Designing an antibody Fv against Tepidiphilus sirohydrochlorin chelatase

The target is sirohydrochlorin chelatase from Tepidiphilus, possibly a single domain of the protein. The site combines two helices with neighbouring strands and a proline-rich loop, a surface of hydrophobic patches among charged side chains.

Target sequence: MNTTPAVILFAHGARDPQWAEPVLAVAQQLRQSLPGAFVQPAFLEFLPPGLPEAVEVALARGHRRVVLVPVFIAVGGHLREDLPRLVDSVRAAHPDVSIEVLPALGATESVRRAMADTVLEWVVGGV

Starting Fv: VH: EVQLVESGGDLVKPGGSLKLSCAASGFTFSKYWMSWVRQTPDKRLEWVATINQDGSETYYPDSVKGRFTISRDNAKNTLYLQMSSLKSEDSAMYYCARLFLSYTFYFEYWGQGTLVTVSA VL: DIVMTQSPSSLTVTAGEKVTMSCTSSQSVYHILYLDDFLTWYQQKPGQPPKVLIYWADFRYSGVPDRFTGSGSGTDFTLTISSVQAEDLAVYYCQNSVNSNYTFGGGTKLELK

Computed backbone of the complex, before any changes:
Amino acid sequence: MNTTPAVILFAHGARDPQWAEPVLAVAQQLRQSLPGAFVQPAFLEFLPPGLPEAVEVALARGHRRVVLVPVFIAVGGHLREDLPRLVDSVRAAHPDVSIEVLPALGATESVRRAMADTVLEWVVGGV
Amino acid sequence: EVQLVESGGDLVKPGGSLKLSCAASGFTFSKYWMSWVRQTPDKRLEWVATINQDGSETYYPDSVKGRFTISRDNAKNTLYLQMSSLKSEDSAMYYCARLFLSYTFYFEYWGQGTLVTVSA
Amino acid sequence: DIVMTQSPSSLTVTAGEKVTMSCTSSQSVYHILYLDDFLTWYQQKPGQPPKVLIYWADFRYSGVPDRFTGSGSGTDFTLTISSVQAEDLAVYYCQNSVNSNYTFGGGTKLELK
């Protein structure tokens, strides 16, 4: 039984795997900072793993607490309905697993501040 | 408990055909990807075929592509391998295997095998 | 296709000894989306089908004793048995699954004196 959380970085995905590079970089940095935590990107479309598979991988590694982090600027369109439906289906399949869904990263002030600071650095300091 | 029981192995002549079956029990068959893996007399393991949950996707190595067909009947919890144009190098113990989750992973459960011998 | 090469082809040891065996792939078995090495070790005892022992290079399958340790990354992998027991008499196979074209090593046969 592994008591550390499994962290799933949930992103949209695209047919081009290079689209995932920023999410993969965040996952690798988190794995370095969180010894013993399982950090796995998962995708809504086009790229493996999807959310159900990512949760199954976490379970295979002994995790029973899952923290889902939506890697989006905002939650809108079909995602607003698709994500809760998908999470509910995974909860139904695994009633003994705790799944906590955090706010989308773009909804956090610290992320928006980092974006603004980066743009400011480019404009003022020269990229 | 997961059980996989293969049958249908036989002695056949080169160019012949054979259909293998694998009866599955102890799990919800329709939720799992399934494979055939063979072990030749020299003890080498070779993947033969893979099929997804509803049978809409099948995969084969070049060595058997066009000669072997994997299929499944989810109502009967049975996996099949139709083999045709058999060659002596197809002689092997044929195992039914259940994949962990999907095609990108490992063979989690194996049956006891059924022996196919192709000899003139 | 990714070629999997195992060495040695056989080992003869005394019970209680430490054993290492290697598996080398012709290409990396690291899967960039899963951030893991898709290398599996199987144990096949005489007269039995293979059984999964280690998955994703270094994770023991449920029920596998602590004496079995997988290690390595990329193209070079090792299976270690810290203190061999009589029931460990088997052939050990490595397998790649990174490209959905499952290829196996030729096996390492472990025998006891």

Antibody residues are marked HC (heavy chain) or LC (light chain) and numbered sequentially along each chain; unmarked residues belong to the target. Each mutant is compared with the template, the best design so far. Every structure, and the effect of every swap, comes from computation rather than measurement.

1. LC L33W alters a CDR-L1 leucine that packs against F43, L47 and P48 and hydrogen-bonds to Q40 through its backbone. The mutant ranks far lower. No reliable binding arrangement emerges, perhaps because the long, rigid indole cannot fit where leucine sits.

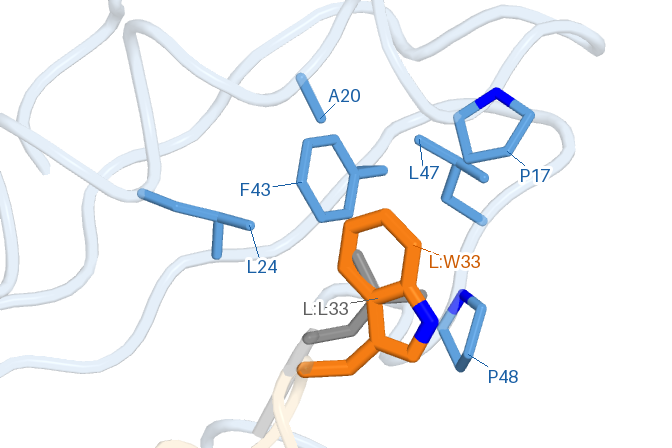
LC L33W near target F43, L47 and P48, with the old side chain gray, the new one orange and target residues blue. Throughout, dashed lines are the polar contacts of just the one model drawn; a bond that most other predictions lack is treated as absent in the text.

2. LC Y55W replaces a framework tyrosine that hydrogen-bonds to the backbone of A60. Predicted affinity rises, and this mutant becomes the template. The tryptophan lies against V57, A60 and R61, while its neighbour LC W56 loses contact with R61. A broad ring covering small hydrophobic residues and the arginine side chain appears to be worth more than the hydrogen bond.

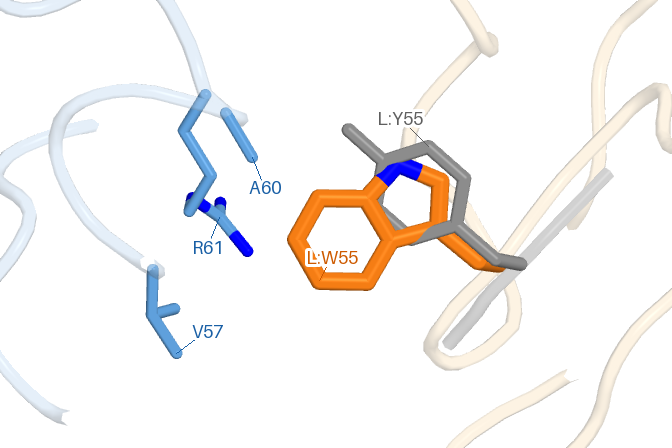
LC Y55W with target V57, A60 and R61.

3. HC F100V + LC Y34A + LC W55R + LC F59Y changes four aromatics. HC F100 touches A60, LC Y34 packs against P48, P49 and E53 and hydrogen-bonds to E53, LC W55 covers V57, A60 and R61, and LC F59 meets R61. The combination is predicted to be severely damaging. The complex cannot be placed with confidence. Three rings are lost and a positive charge arrives near R61, so no single cause can be assigned.

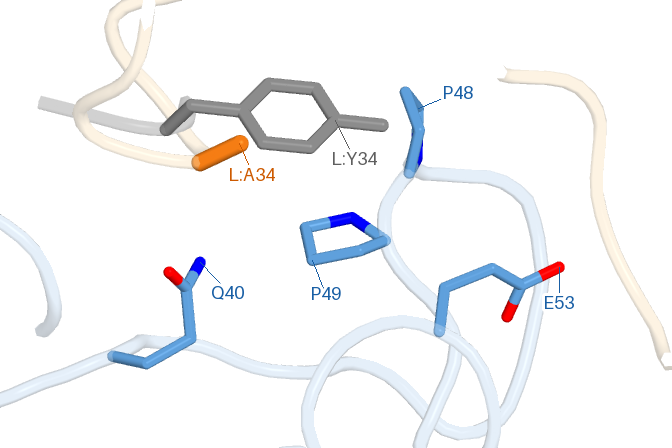
LC Y34A with target Q40, P48, P49 and E53.

4. HC L101Y + LC Y34L + LC W56L alters the CDR-H3 leucine against E56, the tyrosine against P48, P49 and E53, and the CDR-L2 tryptophan against V57. This mutant is predicted to bind much worse. It has no dependable docked structure. Two rings give way to smaller leucines, plausibly leaving gaps, although the three effects cannot be separated.

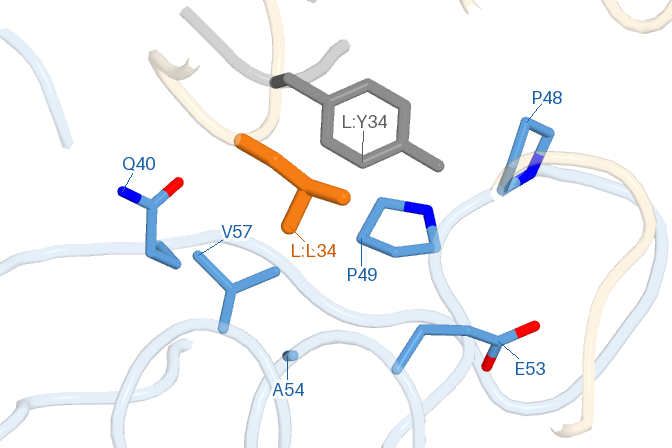
LC Y34L with target P48, P49, E53 and V57.

5. LC L33I exchanges the leucine against F43, L47 and P48 for its isomer. The mutant ranks lower. Isoleucine keeps only the F43 contact, and the backbone bond to Q40 disappears. Branching next to the backbone probably puts the same hydrophobic bulk in a less useful place, away from the target's loop.

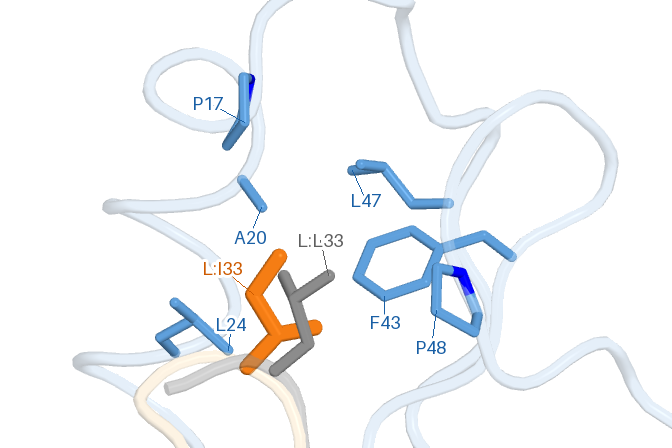
LC L33I with target F43, L47 and P48.

6. LC I32V + LC L33I + LC Y34N changes three consecutive CDR-L1 residues. The first only grazes L24, while the other two cover F43, the L47–P49 loop and E53. Predicted affinity falls steeply. The binding geometry is left uncertain. LC L33I is already unfavorable alone, and a short, polar asparagine probably adds to the cost by uncovering the prolines.

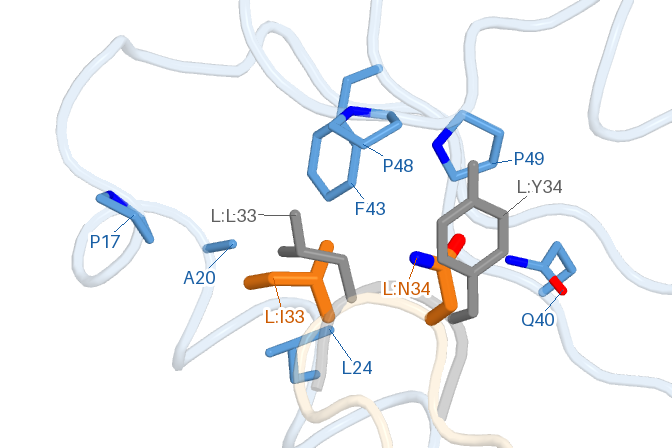
LC L33I + LC Y34N with target Q40, F43, P48 and P49.

7. HC T104K + LC I32Y + LC Y34L + LC L35E pairs two peripheral positions with two central ones. HC T104 brushes E53 and LC I32 brushes L24. LC Y34 lies on P48, P49 and E53, and LC L35 nestles among L24, Q28, R31 and P41, bonding to R31 through its backbone. The mutant ranks far below the template. No convincing complex forms in the prediction. Burying a carboxylate beside L24 and P41 may be costly, as may losing the ring at LC 34.

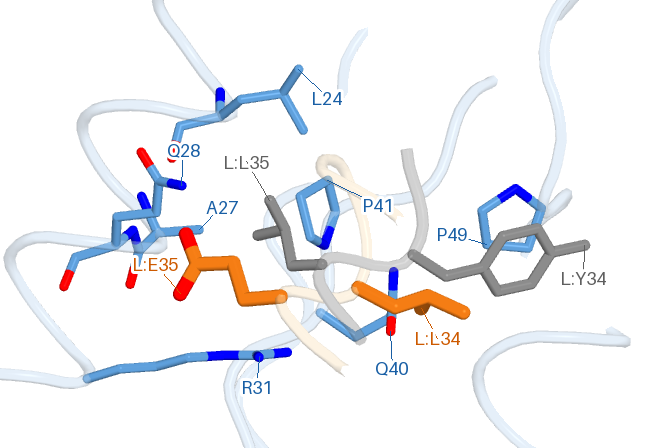
LC L35E + LC Y34L, laid onto the template's pose, with target L24, R31, P41 and P49.

8. LC L33G + LC D36E + LC W55Y changes the leucine against F43, L47 and P48, an aspartate salt-bridged to R61, and the tryptophan over V57, A60 and R61. Much weaker binding is predicted. Glycine only skims the surface, LC E36 pairs with R31 instead, and LC Y55 hydrogen-bonds to R61. LC Y30, LC H31 and LC I32 gain contacts with Q28, P48 and P17, respectively, but HC F105 and LC Y34 stop packing against E53. The additions apparently cannot repay the lost packing.

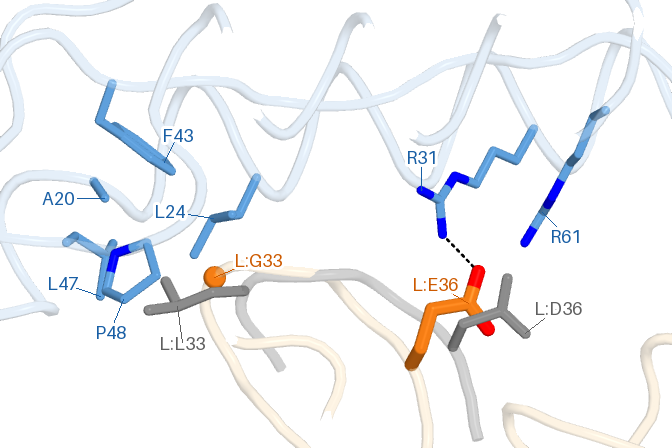
LC L33G + LC D36E with target R31, F43, L47, P48 and R61.

9. LC F59Y adds a hydroxyl to the CDR-L2 ring resting on R61. The swap is predicted to be tolerated, with essentially no change, and the template stays. Tyrosine keeps the packing and adds a hydrogen bond to R61, which may gain little over the bonds both groups could make with water.

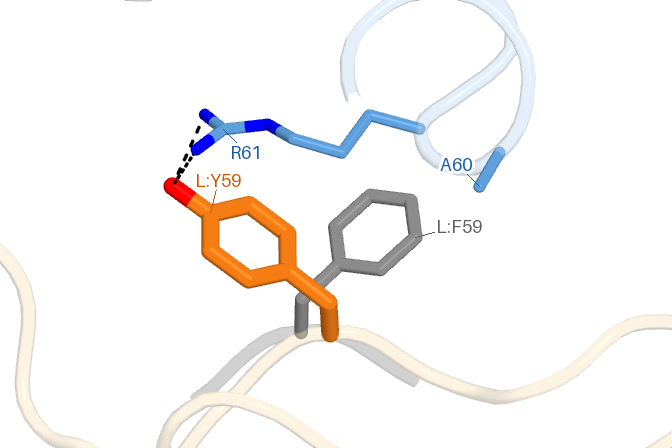
LC F59Y with target A60 and R61.

10. LC Y34L, on its own, replaces the tyrosine that spans P48, P49 and E53. Predicted affinity drops sharply. Leucine touches only P49 and cannot hydrogen-bond to E53. Flat aromatic faces pack well on prolines, and hydrophobicity alone seems a poor substitute here. This swap could by itself account for the low rankings of mutants 4 and 7.

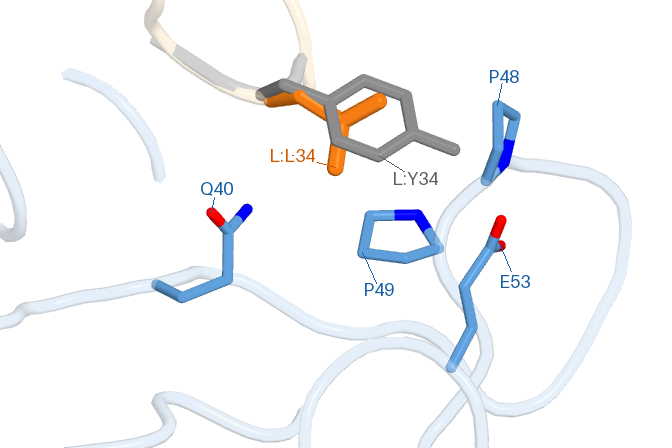
LC Y34L with target Q40, P48, P49 and E53.

11. LC I32F + LC Y34W + LC D36W replaces the isoleucine grazing L24, the tyrosine on P48, P49 and E53, and the aspartate paired with R61. The mutant ranks higher and becomes the template. LC F32 reaches P17. LC W34 packs against Q40, P49, E53, A54 and V57, and its backbone bonds to R31 and Q40. LC W36 lies on R31 and F38 and hydrogen-bonds to Q40. Elsewhere, HC L101 takes over from HC F105 at E53, LC Y30 bonds to Q28, LC F59 meets F38, and LC L33 loses its Q40 bond. Wider aromatic coverage probably outweighs the lost salt bridge, though the credit belongs to the set.

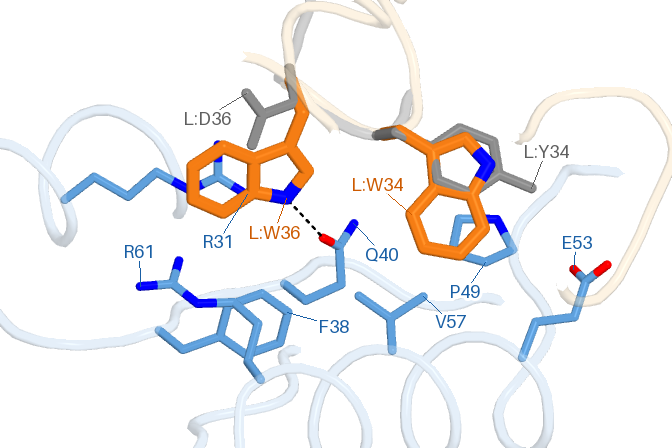
LC Y34W + LC D36W with target R31, F38, Q40, P49, E53 and V57.

12. HC Y106L + LC L35M + LC F59Y + LC Y61D changes the leucine among L24, Q28, R31 and P41, the phenylalanine on F38 and R61, and two tyrosines without stable target contacts. The set is predicted to be advantageous and is carried forward as the template. LC M35 packs against L24, A27, Q28 and P41, keeping the backbone bond to R31. LC Y59 leaves F38 but stays on R61 and bonds to its backbone. LC F32 gains L24, while HC F105 loses V57 and LC Y30 loses Q28. Flexible methionine may fit its recess better, but no swap is isolated here, and contacts reveal no role for HC L106 or LC D61.

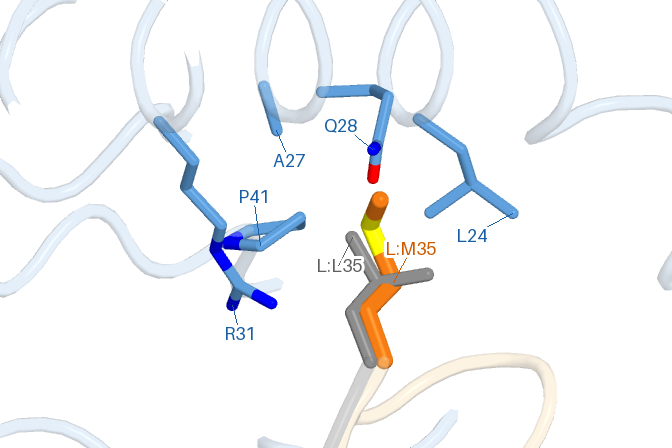
LC L35M with target L24, A27, Q28, R31 and P41.

13. HC S102R + LC M35V + LC W36N + LC W55Y replaces a serine hydrogen-bonded to E56, the methionine in the L24–P41 recess, and the tryptophans over R31 and F38 and over V57, A60 and R61. The ranking falls a long way. The Fv finds no trustworthy position on the target. Three packing side chains shrink together, and any attraction between the new arginine and E56 evidently fails to compensate.

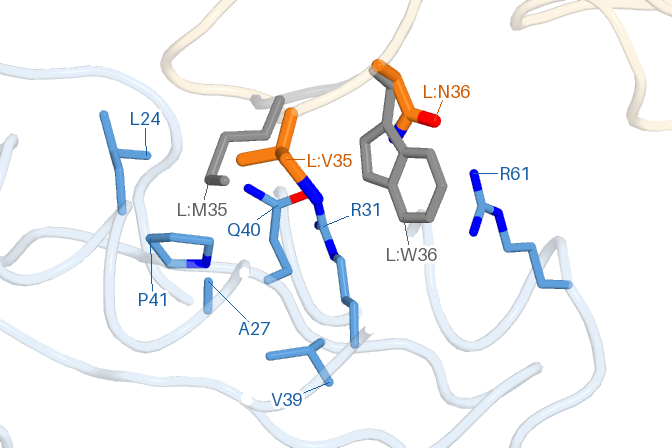
LC M35V + LC W36N with target L24, A27, R31, Q40 and P41.

14. HC F100Y + HC L101Y + LC W36Q + LC Y59L alters residues that contact, in order, V57 and A60; E56; R31, F38 and Q40; and R61. The mutant is predicted to bind far worse. HC Y101 and LC L59 still touch their partners, but HC Y100 has no lasting contact and LC Q36 merely brushes R31 and R61. LC W34 loses both backbone bonds, although LC L33 regains Q40 and LC M35 packs against R31. Lost ring packing in both chains is a likely cause.

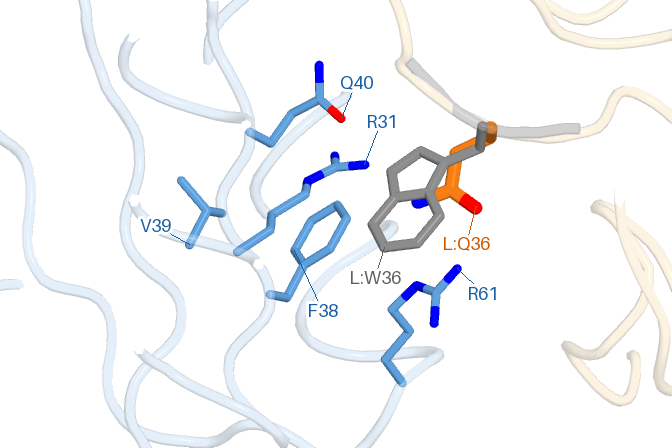
LC W36Q with target R31, F38, Q40 and R61.

15. HC L101Y + LC L33I + LC W34M changes the leucine against E56, the leucine against F43, L47 and P48, and the tryptophan reaching from Q40 to V57. Predicted affinity falls. HC Y101 moves to E53, LC I33 trades L47 for P17, and HC Y103 meets P48. LC M34 packs against P48 and P49 and retains the backbone bond to Q40, but leaves E53, A54 and V57. That lost coverage may add to the cost already seen for LC L33I.

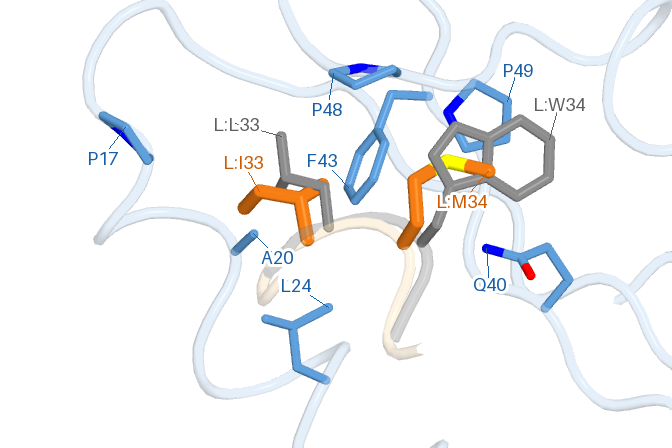
LC W34M + LC L33I with target P17, Q40, F43, P48 and P49.

16. LC W36E puts an acid in place of the tryptophan that packs against R31 and F38 and bonds to Q40. This mutant ranks below the template. Glutamate forms salt bridges with both R31 and R61, LC M35 gains packing on R31, and the backbone bond to Q40 passes from LC W34 to LC L33. Although the charges match, exposed salt bridges probably repay less than burying an indole against F38 and R31.

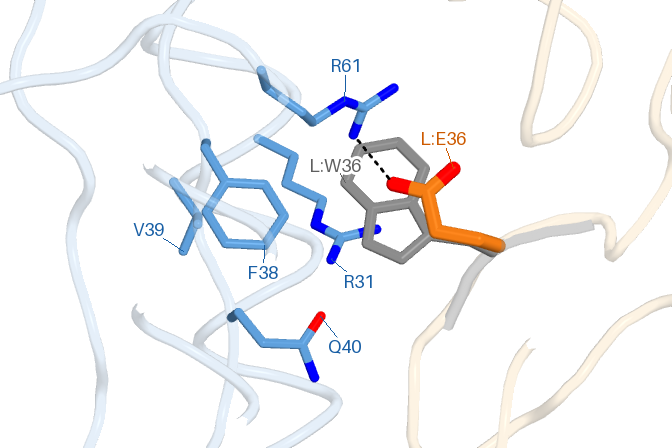
LC W36E with target R31, F38, Q40 and R61.

17. HC F105L + LC F32L + LC L33Y changes a phenylalanine now without steady contacts, the phenylalanine on P17 and L24, and the leucine on F43, L47 and P48. Predicted affinity is about the same, and the template stands. HC L105 remains unengaged and LC L32 keeps only L24. LC Y33 packs against A20, L47 and P48, and HC Y103 meets P48. A single ring can therefore fit at LC 33, possibly helped by its smaller neighbour.

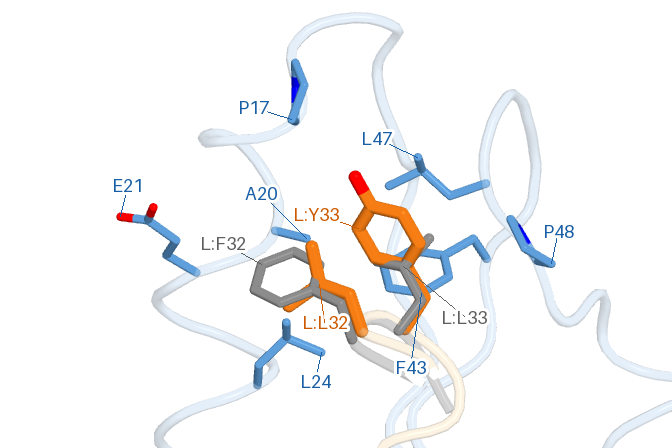
LC L33Y + LC F32L with target P17, A20, L24, L47 and P48.

The best design is mutant 12, which ranks far above the starting Fv and has a confidently predicted interface. It carries HC Y106L + LC I32F + LC Y34W + LC L35M + LC D36W + LC Y55W + LC F59Y + LC Y61D.

Final Fv: VH: EVQLVESGGDLVKPGGSLKLSCAASGFTFSKYWMSWVRQTPDKRLEWVATINQDGSETYYPDSVKGRFTISRDNAKNTLYLQMSSLKSEDSAMYYCARLFLSYTFLFEYWGQGTLVTVSA VL: DIVMTQSPSSLTVTAGEKVTMSCTSSQSVYHFLWMWDFLTWYQQKPGQPPKVLIWWADYRDSGVPDRFTGSGSGTDFTLTISSVQAEDLAVYYCQNSVNSNYTFGGGTKLELK

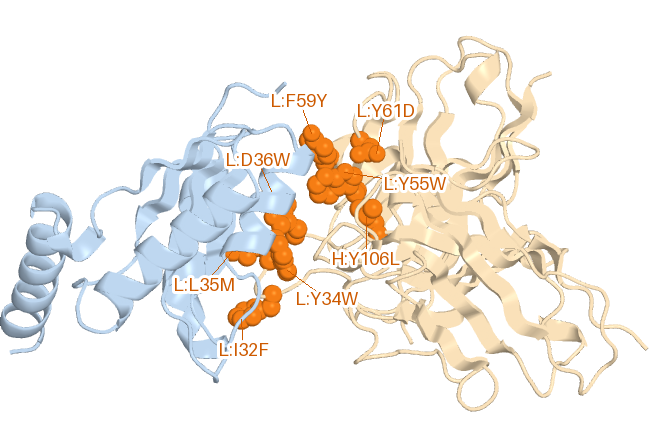
The final complex, with the target pale blue, the Fv pale orange and side chains that differ from the start as orange spheres.

Against this target, the predictions favor broad packing led by CDR-L1. LC 34 calls for a large aromatic, with tryptophan spanning Q40, P49 and the E53–V57 helix face. Tryptophan is also preferred at LC 36, over R31 and F38, and at LC 55, over V57, A60 and R61. Leucine suits LC 33, with tyrosine tolerated in one combination, and methionine or leucine suits the recess at LC 35. LC 32 and LC 59 appear more forgiving. CDR-H3 supports the interface with HC F100 on V57 and A60 and with HC L101 and HC S102 on E56, though these are never tested singly.

The predictions disfavor tryptophan or isoleucine at LC 33, leucine at LC 34, and shrinking several packing residues at once. They also caution against giving up aromatic coverage for charge pairing: even between two target arginines, tryptophan ranks above glutamate.